Biochemist: The target is YhcF, a GntR-family DNA-binding transcriptional regulator from Bacillota, and the binder is a nanobody.

Target sequence: MEFNNNIPIYLQVIEKIKQDIVTGRLKAGDKMLSSREYSTMLGINFNTVARVYKEMEMEEILFTKRGLGTFITESPERVKSLRYEMAKKQIDDFIRGMEQIGFTREDMIKFIAENK

Starting nanobody: QVQLVETGGGLVQPGGSLRLSCTASGFTLSKYNTRWVRQAPGKGLEWLSGIYQYLGPTTYADSVKGRFTISRDNAKNTLYLQMNSLQPDDTAVYFCAAYRSRYSDSYSSGESRLYWGQGTQVTVSS

Modelled complex:
Amino acid sequence: MEFNNNIPIYLQVIEKIKQDIVTGRLKAGDKMLSSREYSTMLGINFNTVARVYKEMEMEEILFTKRGLGTFITESPERVKSLRYEMAKKQIDDFIRGMEQIGFTREDMIKFIAENK
Amino acid sequence: QVQLVETGGGLVQPGGSLRLSCTASGFTLSKYNTRWVRQAPGKGLEWLSGIYQYLGPTTYADSVKGRFTISRDNAKNTLYLQMNSLQPDDTAVYFCAAYRSRYSDSYSSGESRLYWGQGTQVTVSS
């Protein structure tokens, strides 16, 4: 995994895991690598992965079974909602960026319809 | 002041109904994933129902499916829980919660990610 130097590492790892979940590369209910295993695999600090897992538990994307490890949510509804949250983020970023350079919502609709 | 405030709890007979409200101040509730949870005496937190921030489905725990209905009024910045067919084991303190994902860019940073209300007591007793 390659990291962008302008973005905190833990946020980039969170986004990668979210992408893997919504695309099906990681499946609902699957066990995550331990924080130690994952930090070794990524070549990053253990505390960074621990923060990633804690943050994603707060967002109901991961959960911990005491003594058994950390798992991807078993909720298909949460995975679906996560996919929509990620789509909304992209839409909001697109709208904001286009408005900053003077385009209206109506213009954006035309551009998307014409972009083949 | 950023807060969530629950209202609408009280004493009700078995088989009765209550409607809980959760009003957000200082932030826009529709931008957050929202849920209801409860804590019965001597028990842990039980997740009940949620509305996700964008196009996501409403969800219900099996224990309340068919009896409870979650809804949101964006104009009033308020989350609701309609509770029907209440039974004594529904007795609990009911909390609302709101959380929002952090993203790797600067415009979404700085907002609190998780808010909890203070809770409202629901007692089901003859």

What is the site like?

Structural biologist: It is mostly helical, with adjoining loops and many charged residues. Nothing here is measured: structures and outcomes alike are computed predictions. Numbering is sequential along each chain, with no antibody scheme. All mutations are in the binder, and each mutant is built on and compared with the best design so far.

Biochemist: In CDR2, Tyr52 rests against target Arg78 and Ser81, and Leu55 against target Tyr84. Does Tyr52→Ser + Leu55→Gln leave affinity intact?

Structural biologist: No, predicted affinity drops, and no reliable pose emerges. Smaller or more polar side chains probably sacrifice packing, though either mutation could be responsible.

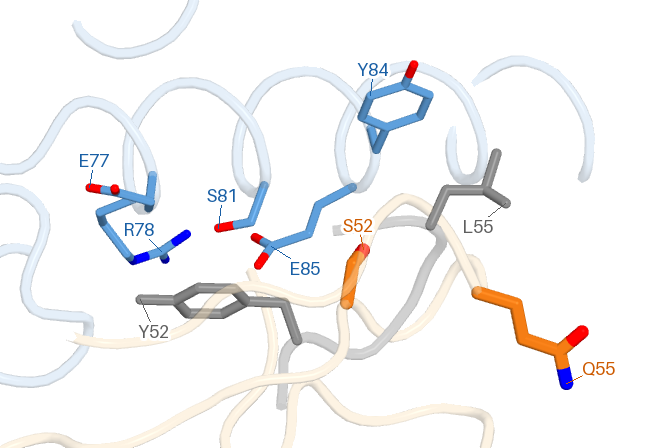
Tyr52→Ser + Leu55→Gln near target Arg78, Ser81 and Tyr84, with old side chains gray, new ones orange and target residues blue. Each close-up shows one of several predicted models, with close polar atoms joined by dashes; the discussion ignores those that don't recur across predictions.

Biochemist: Tyr99 in CDR3 lies against target Glu59 and Glu60, hydrogen bonding to the latter. Is Tyr99→His worth it?

Structural biologist: Probably not; binding is predicted to fall. The binder's placement becomes uncertain, perhaps because histidine lacks tyrosine's reach.

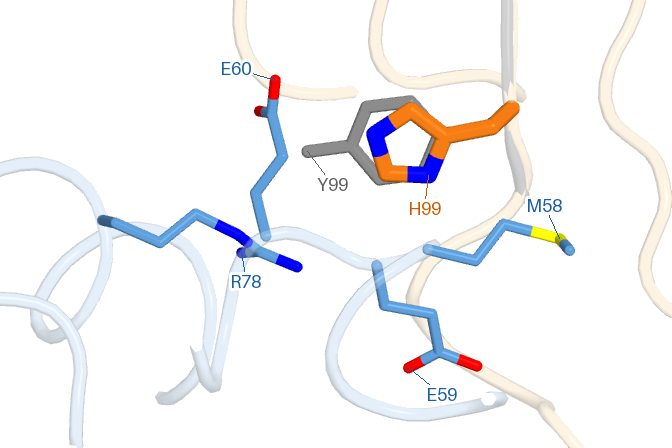
Tyr99→His laid onto the earlier pose, beside target Glu59 and Glu60.

Biochemist: Arg113 in CDR3 forms a salt bridge with target Glu55. Is the Arg113→Lys mutant a poorer binder?

Structural biologist: Yes, it is predicted to be poorer, with no dependable pose. Lysine keeps the charge, so arginine's length or forked tip may matter in this design.

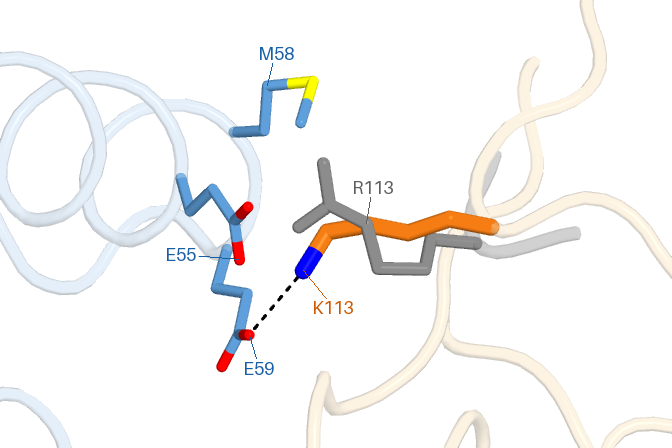
Arg113→Lys near target Glu55, Met58 and Glu59.

Biochemist: Arg35 in CDR1 makes a salt bridge with target Glu60, while Pro57 in CDR2 touches target Glu77. Is Arg35→Met + Pro57→Asn likely to hurt?

Structural biologist: Yes, it is expected to hurt, and the complex is poorly defined. Uncharged methionine cannot keep the salt bridge, a plausible cause, but the two mutations cannot be separated here.

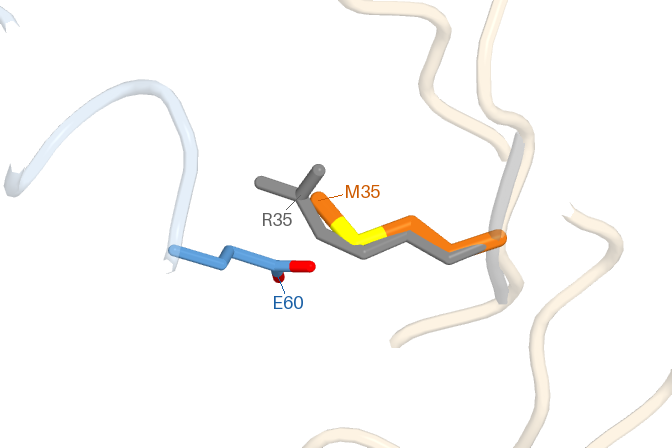
Arg35→Met laid onto the earlier pose, beside target Glu60.

Biochemist: Asp105 in CDR3 pairs with target Lys89 but sits near the like charge of target Asp93. Which way does binding move with Asp105→Glu?

Structural biologist: Downward, in the prediction. There is no trustworthy pose, but the extra methylene might misplace the charge between those neighbours.

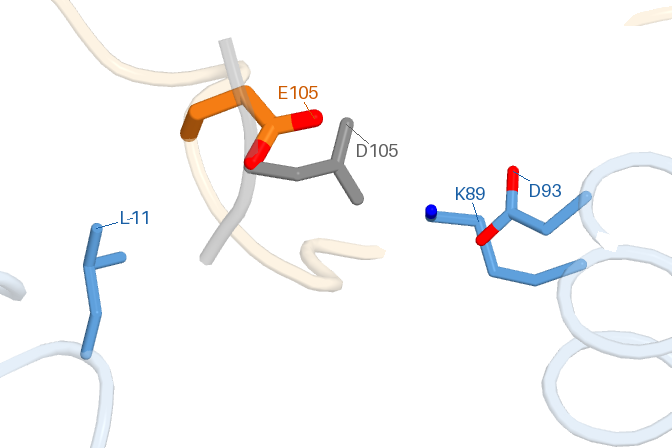
Asp105→Glu near target Lys89 and Asp93.

Biochemist: Arg102 in CDR3 hydrogen bonds to target Tyr10, close to the target's positive Arg51. Give me the direction of any change for Arg102→Tyr.

Structural biologist: Downward: modelled binding deteriorates and the pose is unresolved. Losing arginine's charge on this glutamate-rich surface may outweigh any relief from repulsion. The starting nanobody remains the best design so far.

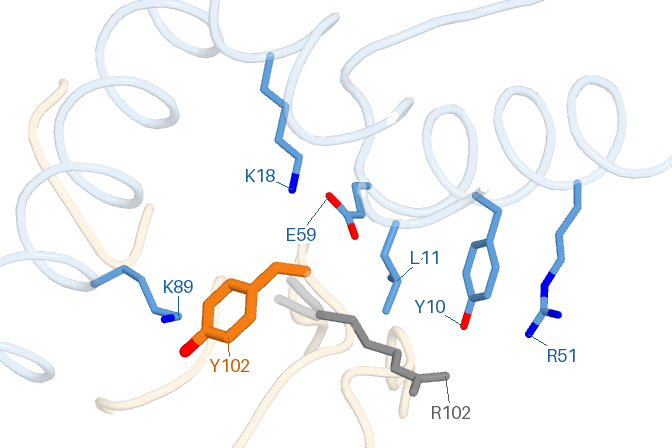
Arg102→Tyr laid onto the earlier pose, near target Tyr10, Arg51 and Glu59.

Biochemist: Gly56 in CDR2 only grazes target Ser81 and Tyr84. Does Gly56→Asn preserve affinity?

Structural biologist: Predicted affinity actually increases, so this mutation is carried forward. Asn56 has no lasting target contact, but binder Trp47 and Tyr52 now lean on target Glu60, with Tyr52 also hydrogen bonding to it. Binder Tyr99 loses its bond to that glutamate, while Tyr52 leaves target Ser81 and Thr59 leaves target Glu77. Replacing a flexible glycine may help indirectly, by reshaping the loop.

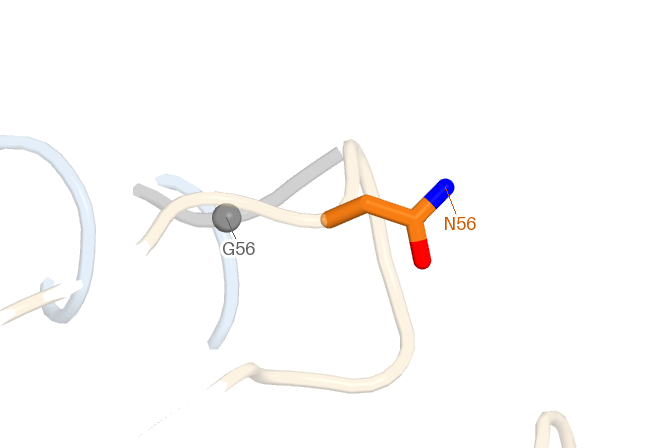
Gly56→Asn, with the old binder laid onto the new pose.

Biochemist: Ser109 in CDR3 has no consistent target partner. Is Ser109→Tyr worthwhile?

Structural biologist: Not for binding; little change is expected, and it is not kept. Tyr109 reaches target Ile7, but binder Tyr107 leaves target Pro8 and Leu11, possibly an even trade.

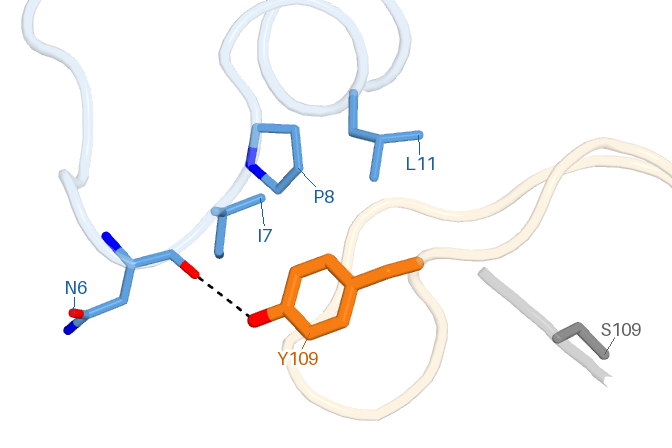
Ser109→Tyr near target Ile7, Pro8 and Leu11, with the old binder laid onto the new pose.

Biochemist: Ser104 in CDR3 touches target Leu11 and Glu15. Is the Ser104→Phe mutant a weaker binder?

Structural biologist: No, it is predicted to be roughly equivalent, so serine stays. Phe104 lies against target Glu85, Lys88 and Lys89, and binder Tyr103 gains contacts with target Glu15 and Lys18. Losses elsewhere, including binder Asp105's salt bridge, may cancel those gains.

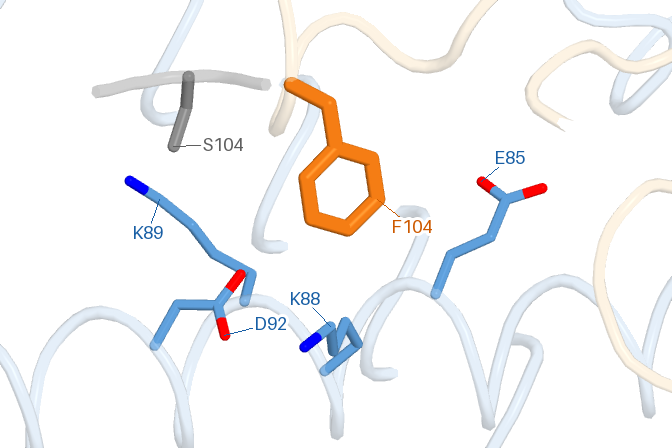
Ser104→Phe near target Glu85, Lys88 and Lys89, with the old binder laid onto the new pose.

Biochemist: Pro57 now sits against target Glu77 and Ser81. Would Pro57→Ala harm the interaction?

Structural biologist: No, it is predicted to help, and it joins Asn56 in the best design so far. Ala57 still touches target Glu77, while binder Tyr54 loses a backbone hydrogen bond to target Ser81. The contacts don't explain the gain; removing proline's constraint may let the loop settle.

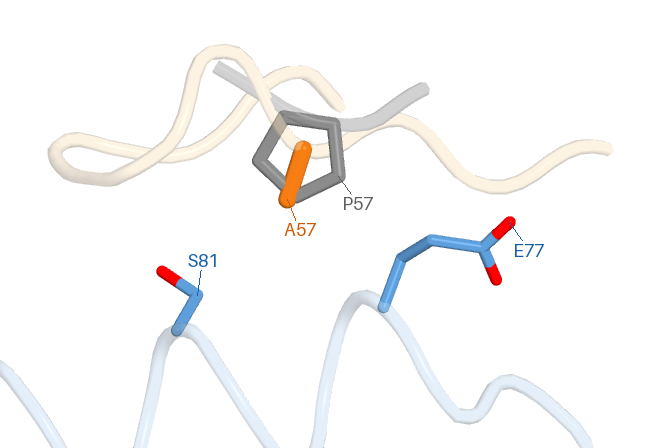
Pro57→Ala beside target Glu77 and Ser81.

Biochemist: Ser112 in CDR3 makes no persistent contact. Where does binding go with Ser112→Pro?

Structural biologist: Nowhere much; the prediction stays flat and the mutation is dropped. Proline doesn't engage the target either, which probably explains the tolerance.

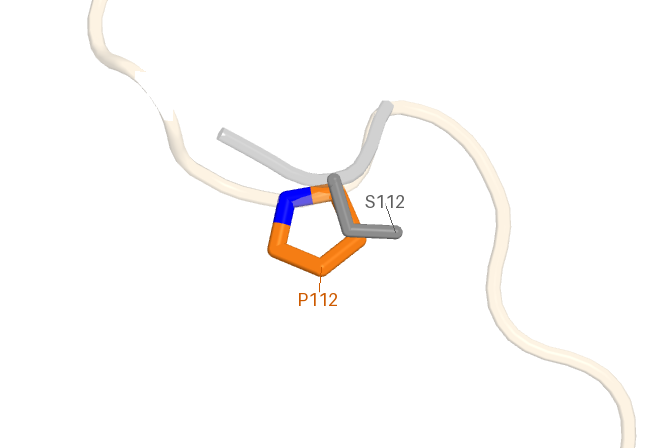
Close-up of Ser112→Pro.

Biochemist: Tyr99 now covers target Met58, Glu59 and Glu60, hydrogen bonding to Glu60 and the Glu59 backbone. What is the direction of any change for Tyr99→Lys?

Structural biologist: Sharply downward in predicted binding, with no credible pose. A positive charge beside glutamates apparently cannot replace the ring and hydroxyl.

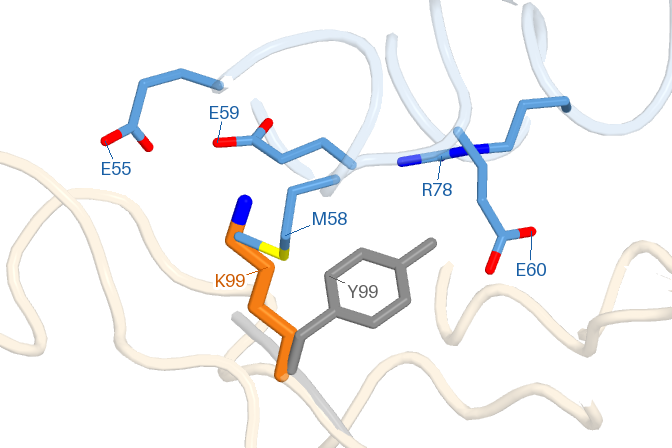
Tyr99→Lys laid onto the earlier pose, near target Met58, Glu59 and Glu60.

Biochemist: Ser109 still lacks a regular partner. With Ala57 present, does Ser109→Tyr leave affinity intact?

Structural biologist: Yes, computed affinity is about the same. This time the tyrosine finds no stable contact, so it presumably adds little, and it is set aside.

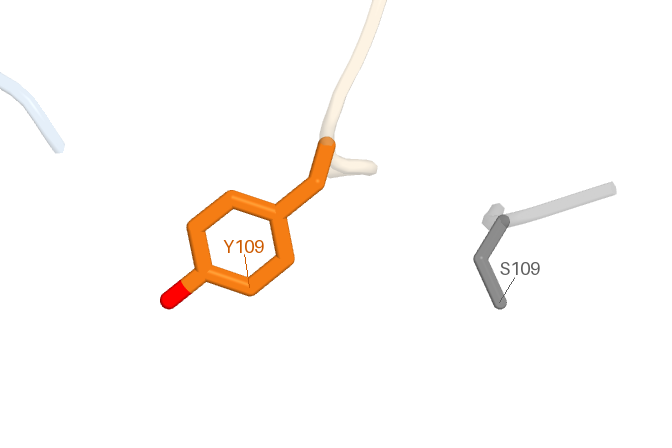
Ser109→Tyr, with the old binder laid onto the new pose.

Biochemist: Neither Tyr107 nor Ser112 in CDR3 holds onto the target at this point. Is Tyr107→Ser + Ser112→Pro worth making?

Structural biologist: Not for binding; no real change is expected, and neither is kept. Both new residues stay unengaged, although binder Tyr54 regains its backbone bond to target Ser81. The ring at 107 seems dispensable here.

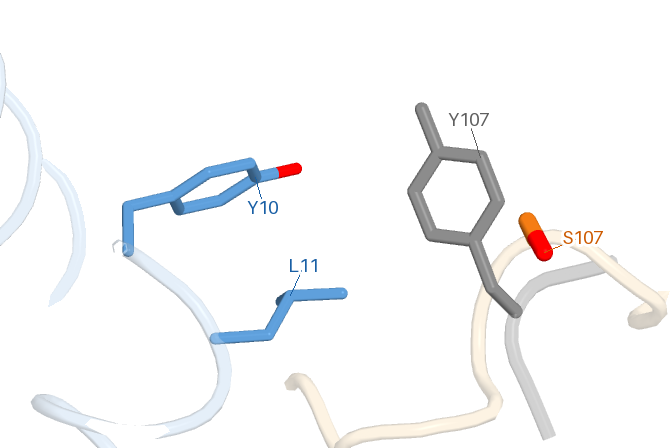
Tyr107→Ser near target Tyr10 and Leu11.

Biochemist: Tyr52 touches target Glu60 and Arg78, Tyr99 spans target Met58 to Glu60, and both hydrogen bond to Glu60. Is the Tyr52→Ala + Tyr99→Glu mutant a poorer binder?

Structural biologist: Yes, far poorer by prediction, and it cannot be placed with confidence. Removing two rings and adding an acid beside target glutamates could both contribute.

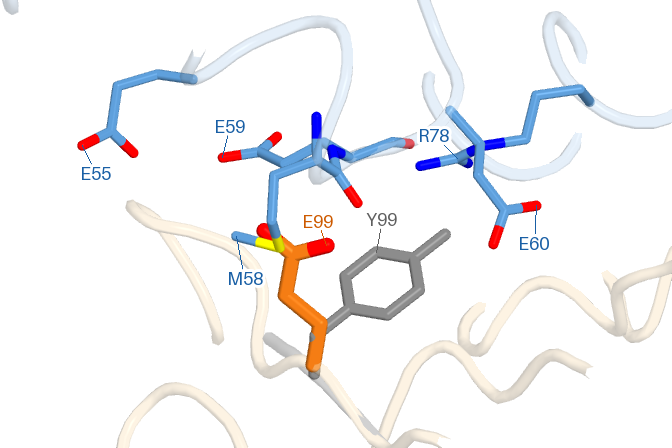
Tyr99→Glu laid onto the earlier pose, near target Glu55, Glu59 and Glu60.

Biochemist: Ser109 remains unengaged, while Arg113 makes salt bridges with target Glu55 and Glu59. Is Ser109→Tyr + Arg113→Lys likely to hurt?

Structural biologist: No, it is expected to help, and both are carried forward. Tyr109 settles on target Pro8 and Leu11, while Lys113 has no steady partner. Binder Thr58 gains hydrogen bonds to target Ser75 and Glu77, and Thr59 meets target Arg78, though binder Tyr99 and Arg102 shed some contacts. Tyr109 alone is neutral on this background, and Lys113 alone is unfavorable in the starting design, so the benefit seems to depend on context. Releasing the salt bridges may let the binder shift.

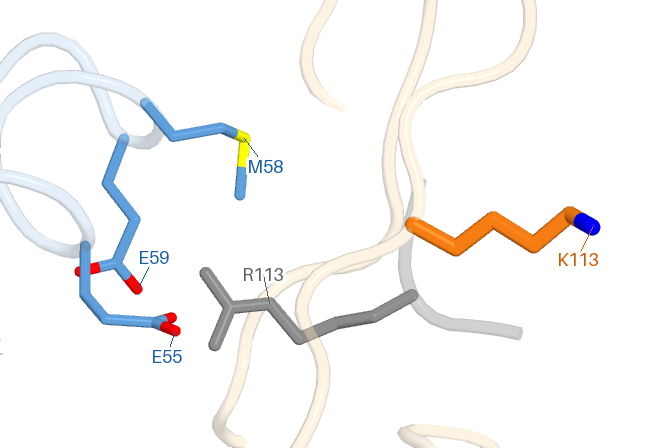
Arg113→Lys beside target Glu55, Met58 and Glu59.

Biochemist: Tyr103 in CDR3 hydrogen bonds to target Glu15 and Lys18, and also nestles against target Glu85, Met86 and Lys89. Which way does binding move with Tyr103→Asp?

Structural biologist: Steeply downward in the prediction, leaving no convincing pose. Aspartate is probably too short to fill that space, and the nearby glutamates may repel it.

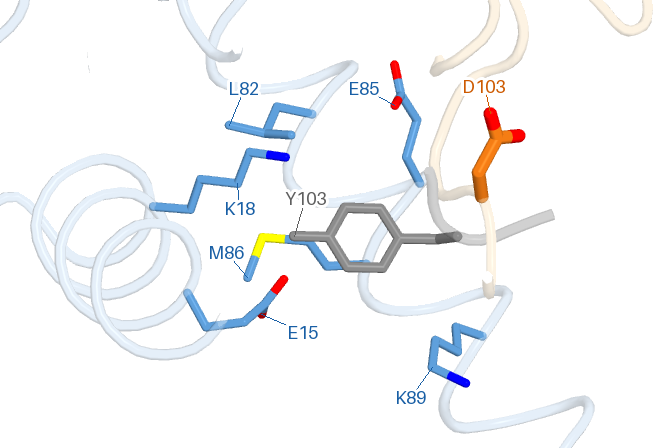
Tyr103→Asp laid onto the earlier pose, among target Glu15, Lys18, Glu85 and Met86.

Biochemist: Ala57 touches target Glu77. Tyr99 lies on target Met58 and Glu59, hydrogen bonding to the latter's backbone and to target Arg78. Give me the direction of any change for Ala57→His + Tyr99→Ser.

Structural biologist: Downward: predicted binding deteriorates greatly, and the pose is uncertain. That fits the other Tyr99 replacements, although a bulky histidine at 57 may share the blame.

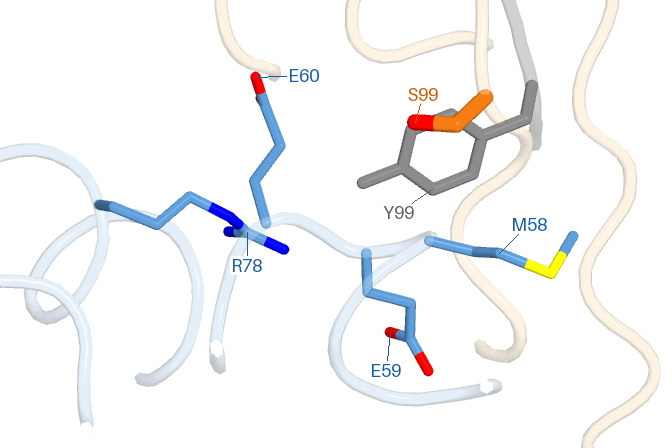
Tyr99→Ser near target Met58, Glu59 and Arg78.

Biochemist: Which design is best overall?

Structural biologist: The one carrying Gly56→Asn + Pro57→Ala + Ser109→Tyr + Arg113→Lys. It is predicted to bind far better than the start, with a confidently modelled interface.

Final sequence: QVQLVETGGGLVQPGGSLRLSCTASGFTLSKYNTRWVRQAPGKGLEWLSGIYQYLNATTYADSVKGRFTISRDNAKNTLYLQMNSLQPDDTAVYFCAAYRSRYSDSYSYGESKLYWGQGTQVTVSS

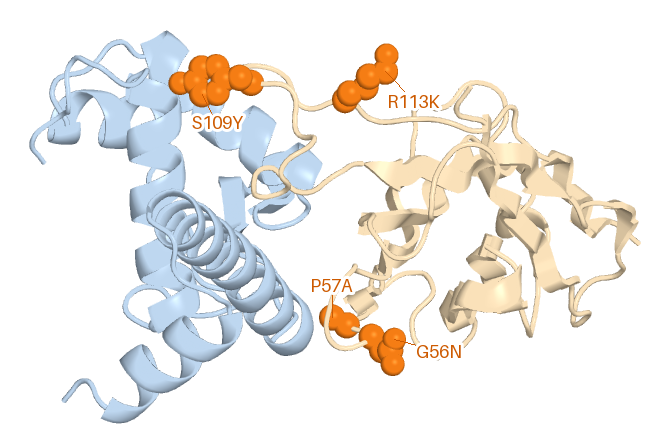
The whole final complex, with the target pale blue, the binder pale orange and side chains that differ from the start as orange spheres.

Biochemist: So what does this target want from a binder?

Structural biologist: The predictions favor tyrosines that combine packing with hydrogen bonds. The strongest cases are binder Tyr99, against target Met58, Glu59 and Arg78, and binder Tyr103, between target Glu15, Lys18 and the helix bearing Met86. Binder Arg35, Trp47 and Tyr52 surround target Glu60 with positive charge and hydrogen bond donors, while binder Tyr54 and Leu55 cover target Tyr84, though none of those five is mutated alone. Binder Arg102 supplies a positive partner for target Glu55 and Glu59.

Around that core, the predictions favor asparagine at binder position 56 and a small alanine at 57, probably for loop shape, and Tyr109 together with Lys113. They disfavor replacing the central tyrosines, even with a complementary charge at 99, putting acids in their place, or trading Arg102 for tyrosine. They also caution against assuming that conservative mutations are harmless: Asp105→Glu and Arg113→Lys each lower predicted binding in the starting design.